Target, the PilZ domain of the flagellar brake protein YcgR from Thauera aminoaromatica: QRREFYRLQVPLAHELSCLLKAEDLARKPVEVSARVIDIGAGGVAVVVPTGAAEFVIGGTLPACRLALPDGEPIELDLEVRNLNRQTQRNGTEQLRVGLRFAALPRAADTRIQRYIFK

Starting nanobody: EVQLVESGGGVVQPGRSLRLSCAASGFSFRNFFMHWVRQAPGKGLEWIGNINIFRDTRYNPSLKSLVTISRDDSTNTLYLQMNSLRAEDTAIYYCARSAIGTVGSPPDLDLLDYWGKGTLVTVSS

The predicted pose of the binder on its target:
């Protein structure tokens, strides 16, 4: 696997979170704290509670923030690429959201690559 | 199990300041919005404010100049600083968490999935 296709799996001991700027069902702005489950050079996959916000494939979430352990959060735009609804064994529903980095600044790209390939 | 334990309540004179604490355990505190909510005797719940995972704060506009919310993720502790206390600030004060924060309005309190038991603040001469 070439470096640009590698996806680092983030274990349940969650060291990475993302703050998503999204809209609720009434189209009001909300912020969603989302646990990162994997990260690659091109994006992240996160999990969120179902029903709390509306995500649209192809939609852009502007000015989200990604927490990396090595410094200040990265501000970035994210594009929704895929959605998978999941029902956990206890009946709790969650949504897996695949997100692409849009317009990623070079400094942020460098920090993300260093985190992935450290 | 998720636990939120408030402390710092008590009797305080009008005009004084008070800092409340909320000790969290059983979950990844740093990854949640944390909220303060109060309930005066015989009244409904009043949202005070919240703080997100990057320490941005939002406040009920009626209380914005009187309160400050902060968090210490190294000790899993949420704080509420209250200044210039008045008799109408007498209430039970709760901390609570959520995965979601609203923008521009108080949240639907049903979004707060775990609450502490509260700490009583009495503002009295």
């Amino acid at each position: 696997q070439r470096r640009e296709f590698y996806r680092l799996q983030v274990p349940l001991a969650h060291e990475l979170s993302c703050l998503l700027k999204a809209e609720d069902l009434a189209r009001k702005p909300v912020e969603v704290s989302a646990r990162v489950i994997d990260i690659g050079a091109g994006g992240v996959a996160v999990v969120v509670p179902t029903g709390a916000a509306e995500f649209v494939i192809g939609g852009t979430l502007p000015a989200c923030r990604l927490a990396l352990p090595d410094g200040e959060p990265i501000e970035l735009d994210l594009e929704v690429r895929n959605l998978n609804r999941q029902t956990q064994r206890n009946g709790t529903e969650q949504l897996r959201v695949g997100l692409r980095f849009a317009a990623l600044p070079r400094a942020a790209d460098t920090r993300i690559q260093r985190y992935i390939f450290k | 199990e998720v636990q939120l334990v408030e402390s710092g309540g008590g009797v305080v004179q009008p005009g004084r300041s008070l800092r409340l604490s909320c000790a969290a355990s059983g979950f990844s505190f740093r990854n949640f919005f944390m909220h303060w909510v109060r309930q005066a005797p015989g009244k409904g719940l009043e949202w005070i404010g919240n703080i997100n995972i990057f320490r941005d704060t939002r406040y009920n506009p009626s209380l914005k100049s009187l309160v400050t919310i902060s968090r210490d993720d190294s000790t899993n502790t949420l704080y509420l600083q209250m200044n210039s206390l008045r008799a109408e600030d007498t209430a039970i004060y709760y901390c609570a968490r959520s995965a979601i924060g609203t923008v521009g309005s108080p949240p639907d309190l049903d979004l707060l999935d775990y609450w502490g038991k509260g700490t009583l603040v009495t503002v009295s001469s």

The site centred on the target strand from P29 to S33. The binder's CDR3 formed backbone hydrogen bonds along it, CDR1 met target S17 and S33, and CDR2 covered target L19 and paired with the charges of target E31 and R65. Numbering is sequential along each chain, not by an antibody scheme. All structures and binding effects came from computation rather than experiment.

## Variant 1

Mutating A to N at position 99, I to V at 100, G to P at 101 and T to R at 102 caused a large predicted loss. The complex could not be modelled reliably. Proline lacks an amide hydrogen and may have disrupted backbone pairing with target E31, but its effect was not isolated.

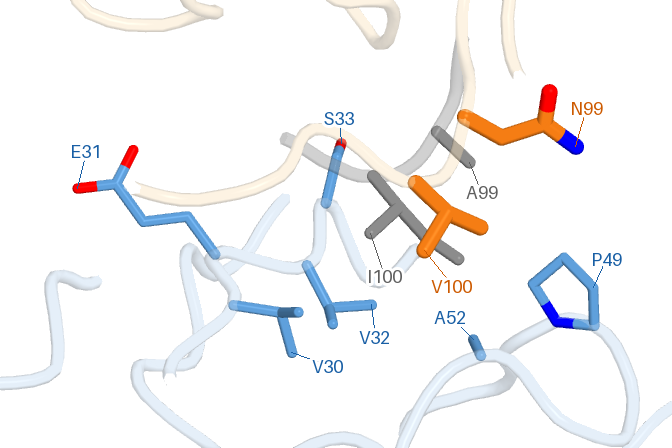
The mutations to N99 and V100 near target V30, S33 and P49, with old side chains gray, new ones orange and target residues blue. Only one of the repeated predictions is pictured each time, with dashes for its possible hydrogen bonds; some don't hold up in repeat predictions, and the text doesn't count them.

## Variant 2

With N to K at position 52 and I to L at 53, predicted affinity fell sharply. Binder K52 replaced a hydrogen bond to target E31 with a salt bridge, but binder R58 lost its own bridge there. Binder L53 lay against target S33 instead of L19, possibly sacrificing useful hydrophobic contact.

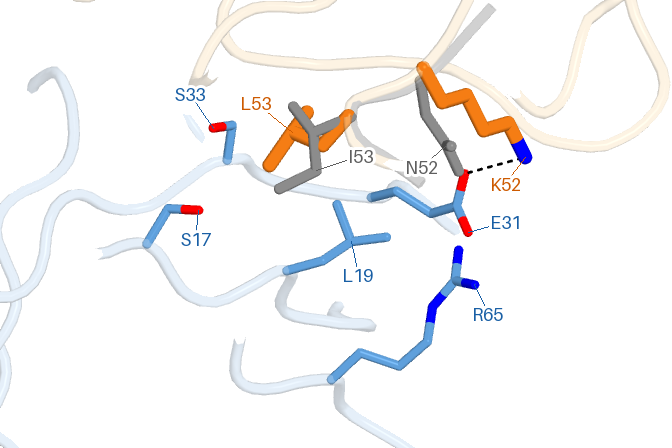
The mutations to K52 and L53 near target L19, E31 and S33.

## Variant 3

Changing I to M at position 53 left predicted affinity about level. Methionine kept contact with target L19 and also reached S17, C18 and S33, while binder F33 lost contact with target S33. The starting design was retained.

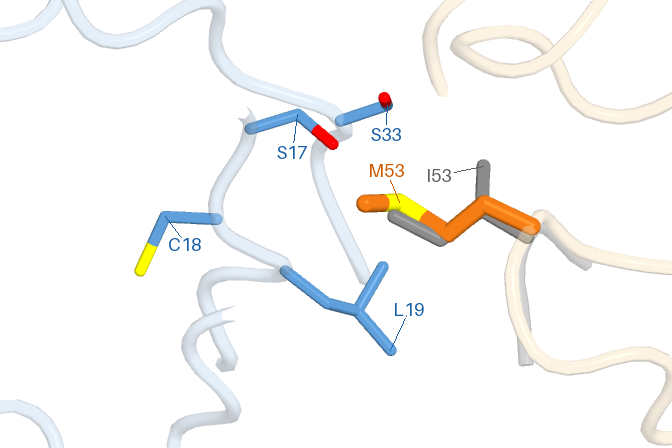
The mutation to M53 beside target S17, C18, L19 and S33.

## Variant 4

The variant with T to I at position 102 and V to H at 103 came out far behind in the prediction. Binder T102 had only grazed target P29 and V30, whereas V103 had rested against both. Losing the valine may have mattered more, although no dependable structure emerged to show this.

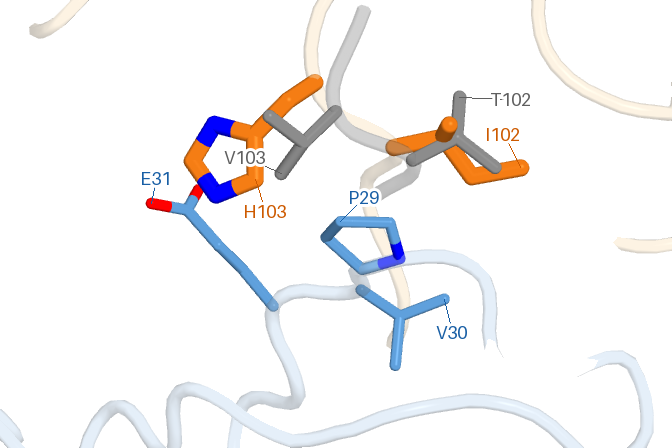
The mutations to I102 and H103 near target P29, V30 and E31.

## Variant 5

Mutating N to L at position 31 and A to E at 99 gave a predicted gain, making this the best design so far. Binder L31 traded a hydrogen bond to target S17 for packing against target E15 and R35, whose aliphatic stems can accommodate leucine. Binder E99 kept alanine's backbone bond to target S33 and its contact with P49. Neither mutation was tested alone.

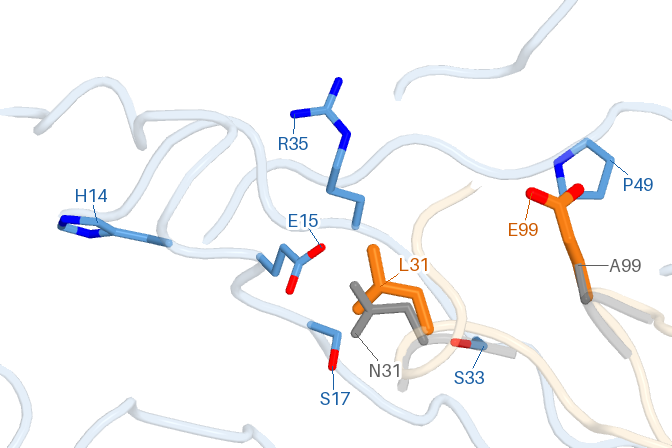
The mutations to L31 and E99 near target E15, S33, R35 and P49.

## Variant 6

With F to V at position 33 and E to H at 99, the nanobody was much less likely to bind, by the model. Binder F33 had covered target L19, E31 and S33, while valine scarcely reached S33. Histidine kept the backbone pairing, but binder V103 no longer rested on target P29 and V30. The combined loss of packing may have been responsible.

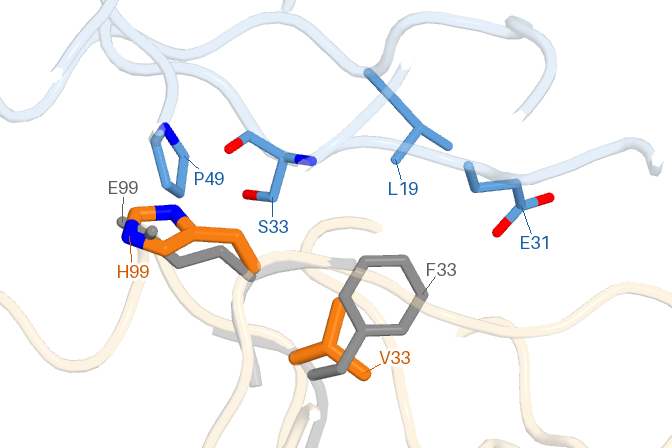
The mutations to V33 and H99 near target L19, E31, S33 and P49.

## Variant 7

Changing S to P at position 28 made little predicted difference and was not kept. Proline still touched target E15 but lost serine's hydrogen bond to it, suggesting that this bond contributed little.

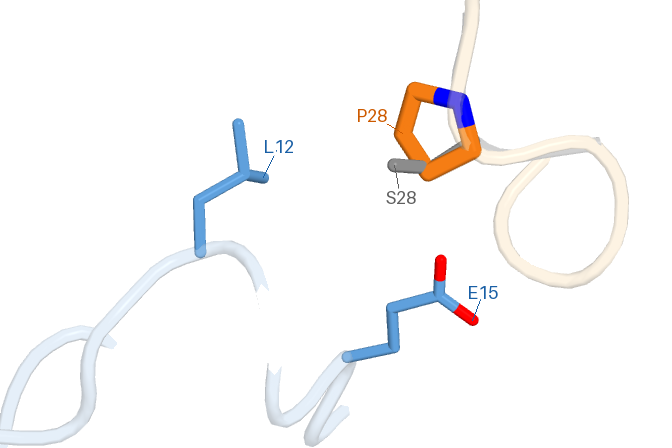
The mutation to P28 beside target L12 and E15.

## Variant 8

Together, L to N at position 31 and F to R at 33 were expected to hurt greatly. No reliable binding orientation was found. The first mutation restored the starting residue. The second put a charge where phenylalanine had met the hydrophobic target L19, a plausible but unconfirmed cause.

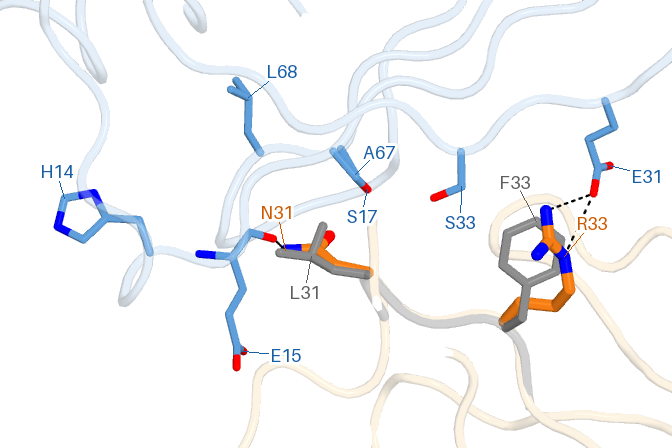
The mutations to N31 and R33 near target E15, S17, E31 and S33, with the old binder laid onto the new pose.

## Variant 9

Predicted affinity hardly moved with E to S at position 99 and G to N at 101, and neither was retained. Both positions kept their backbone pairing. Asparagine added a hydrogen bond to target E31, perhaps offset by the loss of binder R58's salt bridge to that residue.

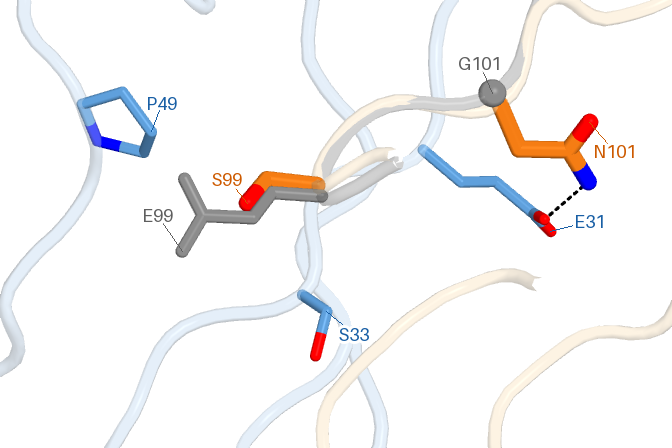
The mutations to S99 and N101 near target E31, S33 and P49.

## Variant 10

With F to A at position 33 and G to T at 101, predicted affinity rose, and both mutations were carried forward. Alanine gave up nearly all of the ring's contacts, while threonine preserved the backbone bond to target E31. Binder I100, T102 and L111 gained packing against target A53, V30 and A52, respectively. A closer CDR3 fit may have compensated, so removal of the ring seemed insufficient to explain variant 6.

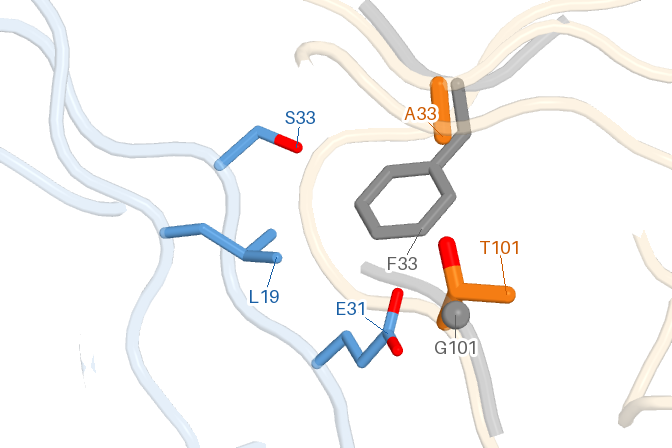
The mutations to A33 and T101 near target L19, E31 and S33.

## Variant 11

The single mutation F to W at position 54 produced a large predicted loss. Phenylalanine had fitted among target L19, R65, A67 and P73, but with tryptophan the binder could not be placed with confidence. The larger indole probably exceeded the available space.

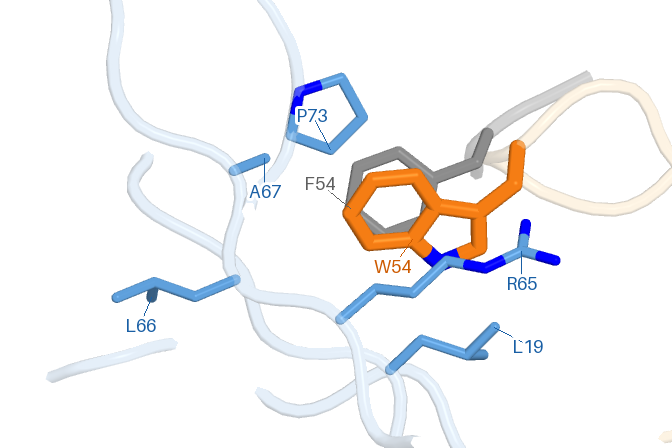
The mutation to W54 near target L19, R65, A67 and P73.

## Variant 12

Mutating I to D at position 53 was roughly neutral in the prediction and was not adopted. Aspartate left target L19 and hydrogen-bonded to target S33. Binder F54 gained contacts with target S17, C18 and L66, which may have balanced the lost packing.

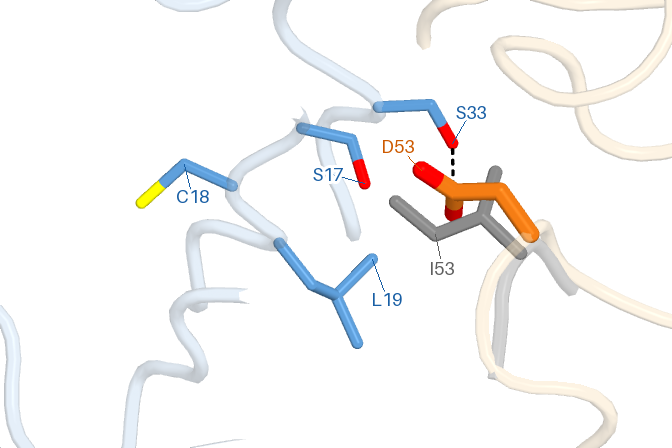
The mutation to D53 beside target S17, C18, L19 and S33.

## Variant 13

The combination of F to V at position 54, R to G at 55, R to Y at 58 and V to P at 103 came out slightly ahead in the prediction and became the best design so far. Binder V54 still reached target L19, R65 and P73, though not A67, and position 55 made no lasting contact before or after. Binder Y58 replaced the salt bridge to target E31 with a hydrogen bond and packing, and binder T101 gained a hydrogen bond there too. Binder P103 lost the backbone bond to target P29 but lay against V30 and E31. These contributions could not be separated.

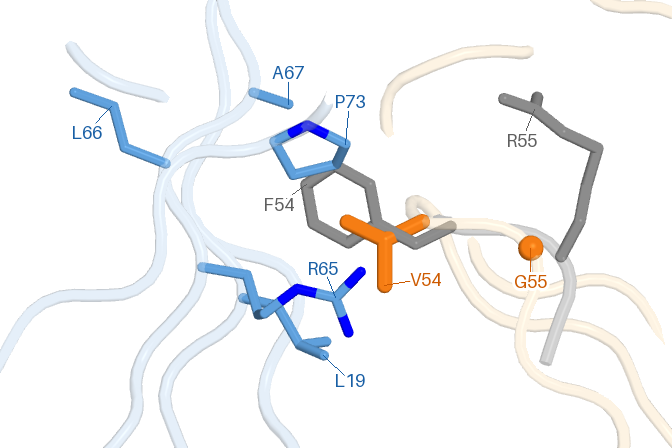
The mutations to V54 and G55 near target L19, R65, A67 and P73.

## Variant 14

Changing T to V at position 101 left the prediction essentially unchanged, so threonine stayed. The similarly shaped valine kept the backbone bond to target E31 but lost the hydroxyl's hydrogen bond, which therefore appeared dispensable.

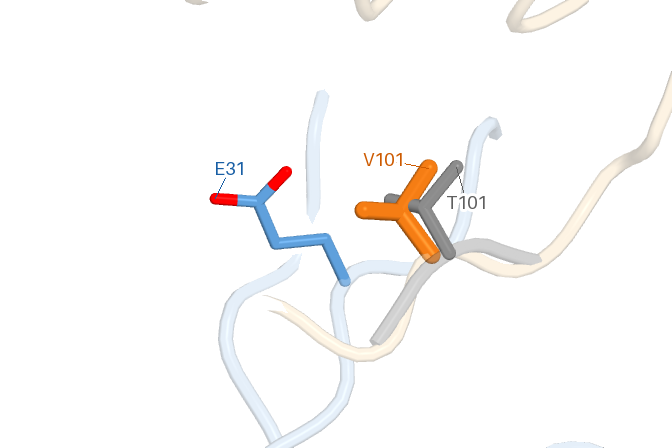
The mutation to V101 beside target E31.

## Variant 15

Mutating R to K at position 30 and E to W at 99 brought no clear predicted gain or loss, and neither was kept. Lysine touched target E15 without arginine's salt bridge. Tryptophan maintained the backbone pairing with target S33 and contact with P49, suggesting room for bulk here.

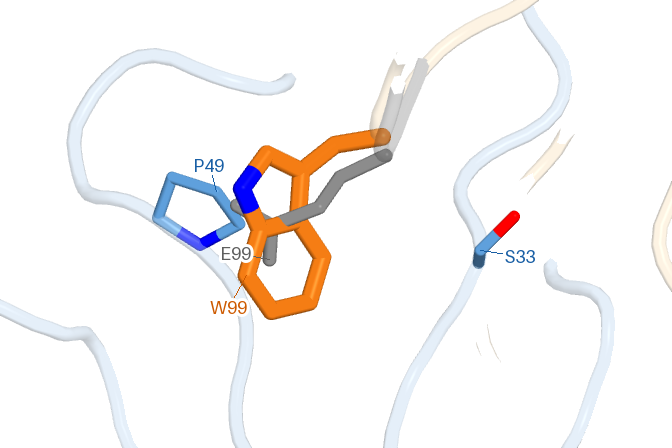
The mutation to W99 beside target S33 and P49.

## Variant 16

On its own, E to L at position 99 was expected to help slightly, and it was carried forward. The contacts with target S33 and P49 were unchanged and did not explain the gain. Leucine may simply have suited the nonpolar proline ring a little better than glutamate did.

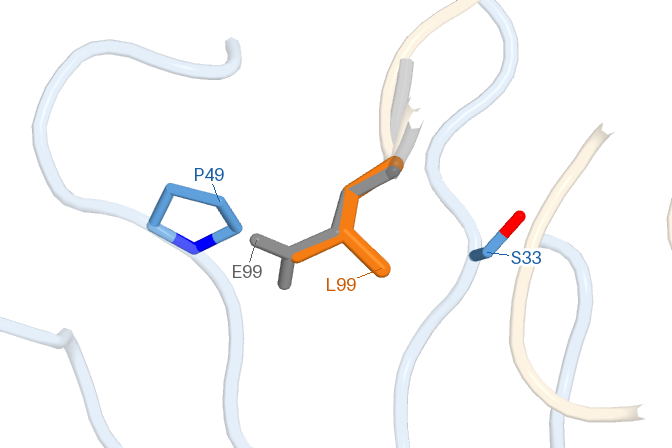
The mutation to L99 beside target S33 and P49.

## Variant 17

Predicted affinity fell steeply with N to Y at position 52 and V to E at 54. Tyrosine lost asparagine's contacts with target L19 and E31. Glutamate formed a salt bridge with target R65 but gave up valine's packing. The binder shifted, and its S28 and R30 left target E15. The new charge pair apparently could not replace the lost fit.

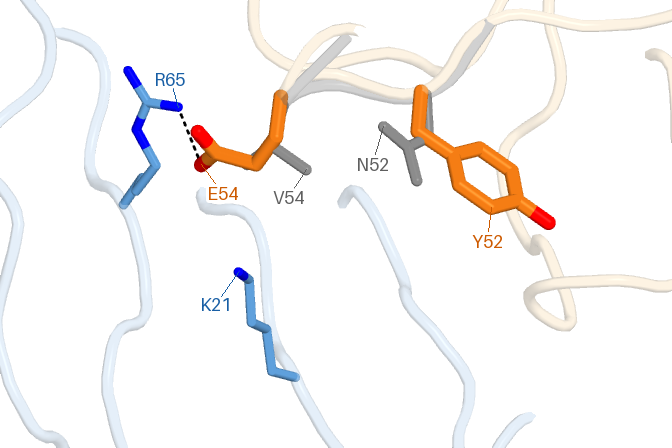
The mutations to Y52 and E54 near target K21 and R65, with the old binder laid onto the new pose.

## Variant 18

With L to Y at position 99, the nanobody was about as likely to bind, by the model, and leucine remained. Tyrosine preserved the contacts with target S33 and P49 and added a hydrogen bond to S33, while binder Y58 lost its hold on target E31.

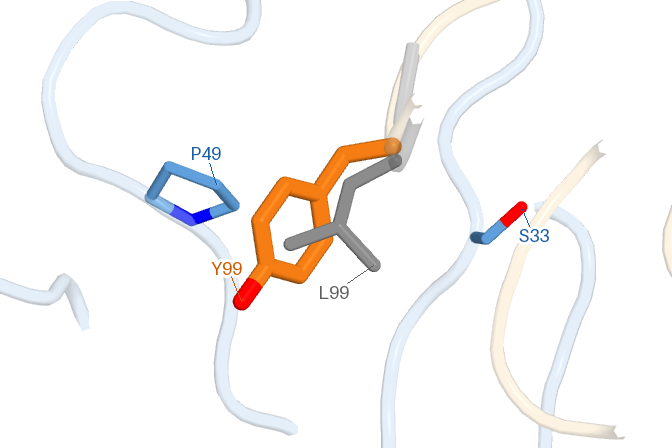
The mutation to Y99 beside target S33 and P49.

## Final design

The best design overall was variant 16: EVQLVESGGGVVQPGRSLRLSCAASGFSFRLFAMHWVRQAPGKGLEWIGNINIVGDTYYNPSLKSLVTISRDDSTNTLYLQMNSLRAEDTAIYYCARSLITTPGSPPDLDLLDYWGKGTLVTVSS

It differed from the start at L31, A33, V54, G55, Y58, L99, T101 and P103, and came out far ahead of it in the prediction, with a confidently modelled interface.

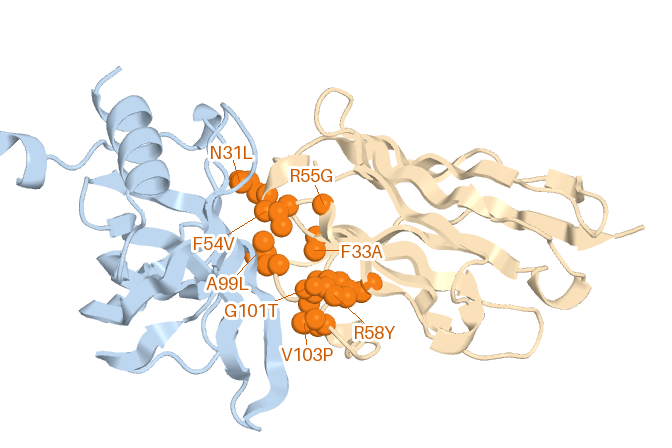
The final complex, with the target pale blue, the binder pale orange and side chains that differ from the start as orange spheres.

The predictions favored a binder whose positions 99 and 101 paired through the backbone with target S33 and E31, with a hydrophobic residue at 100 against target V30 and A52. Position 99 accepted side chains from serine to tryptophan, with leucine slightly ahead of glutamate, and threonine and valine served about equally at 101. Around this core, the favored designs had leucine at 31 against target E15 and R35, asparagine at 52 and a hydrogen-bond donor at 58 facing target E31, and a nonpolar residue no larger than phenylalanine at 54 over target L19, R65 and P73. Binder positions 28 and 53 were more permissive.

The clearest substitution to avoid was tryptophan at 54. The predictions also disfavored lysine or tyrosine at 52, glutamate at 54, valine or arginine at 33, proline at 101 and histidine at 103, although each was seen only alongside other mutations.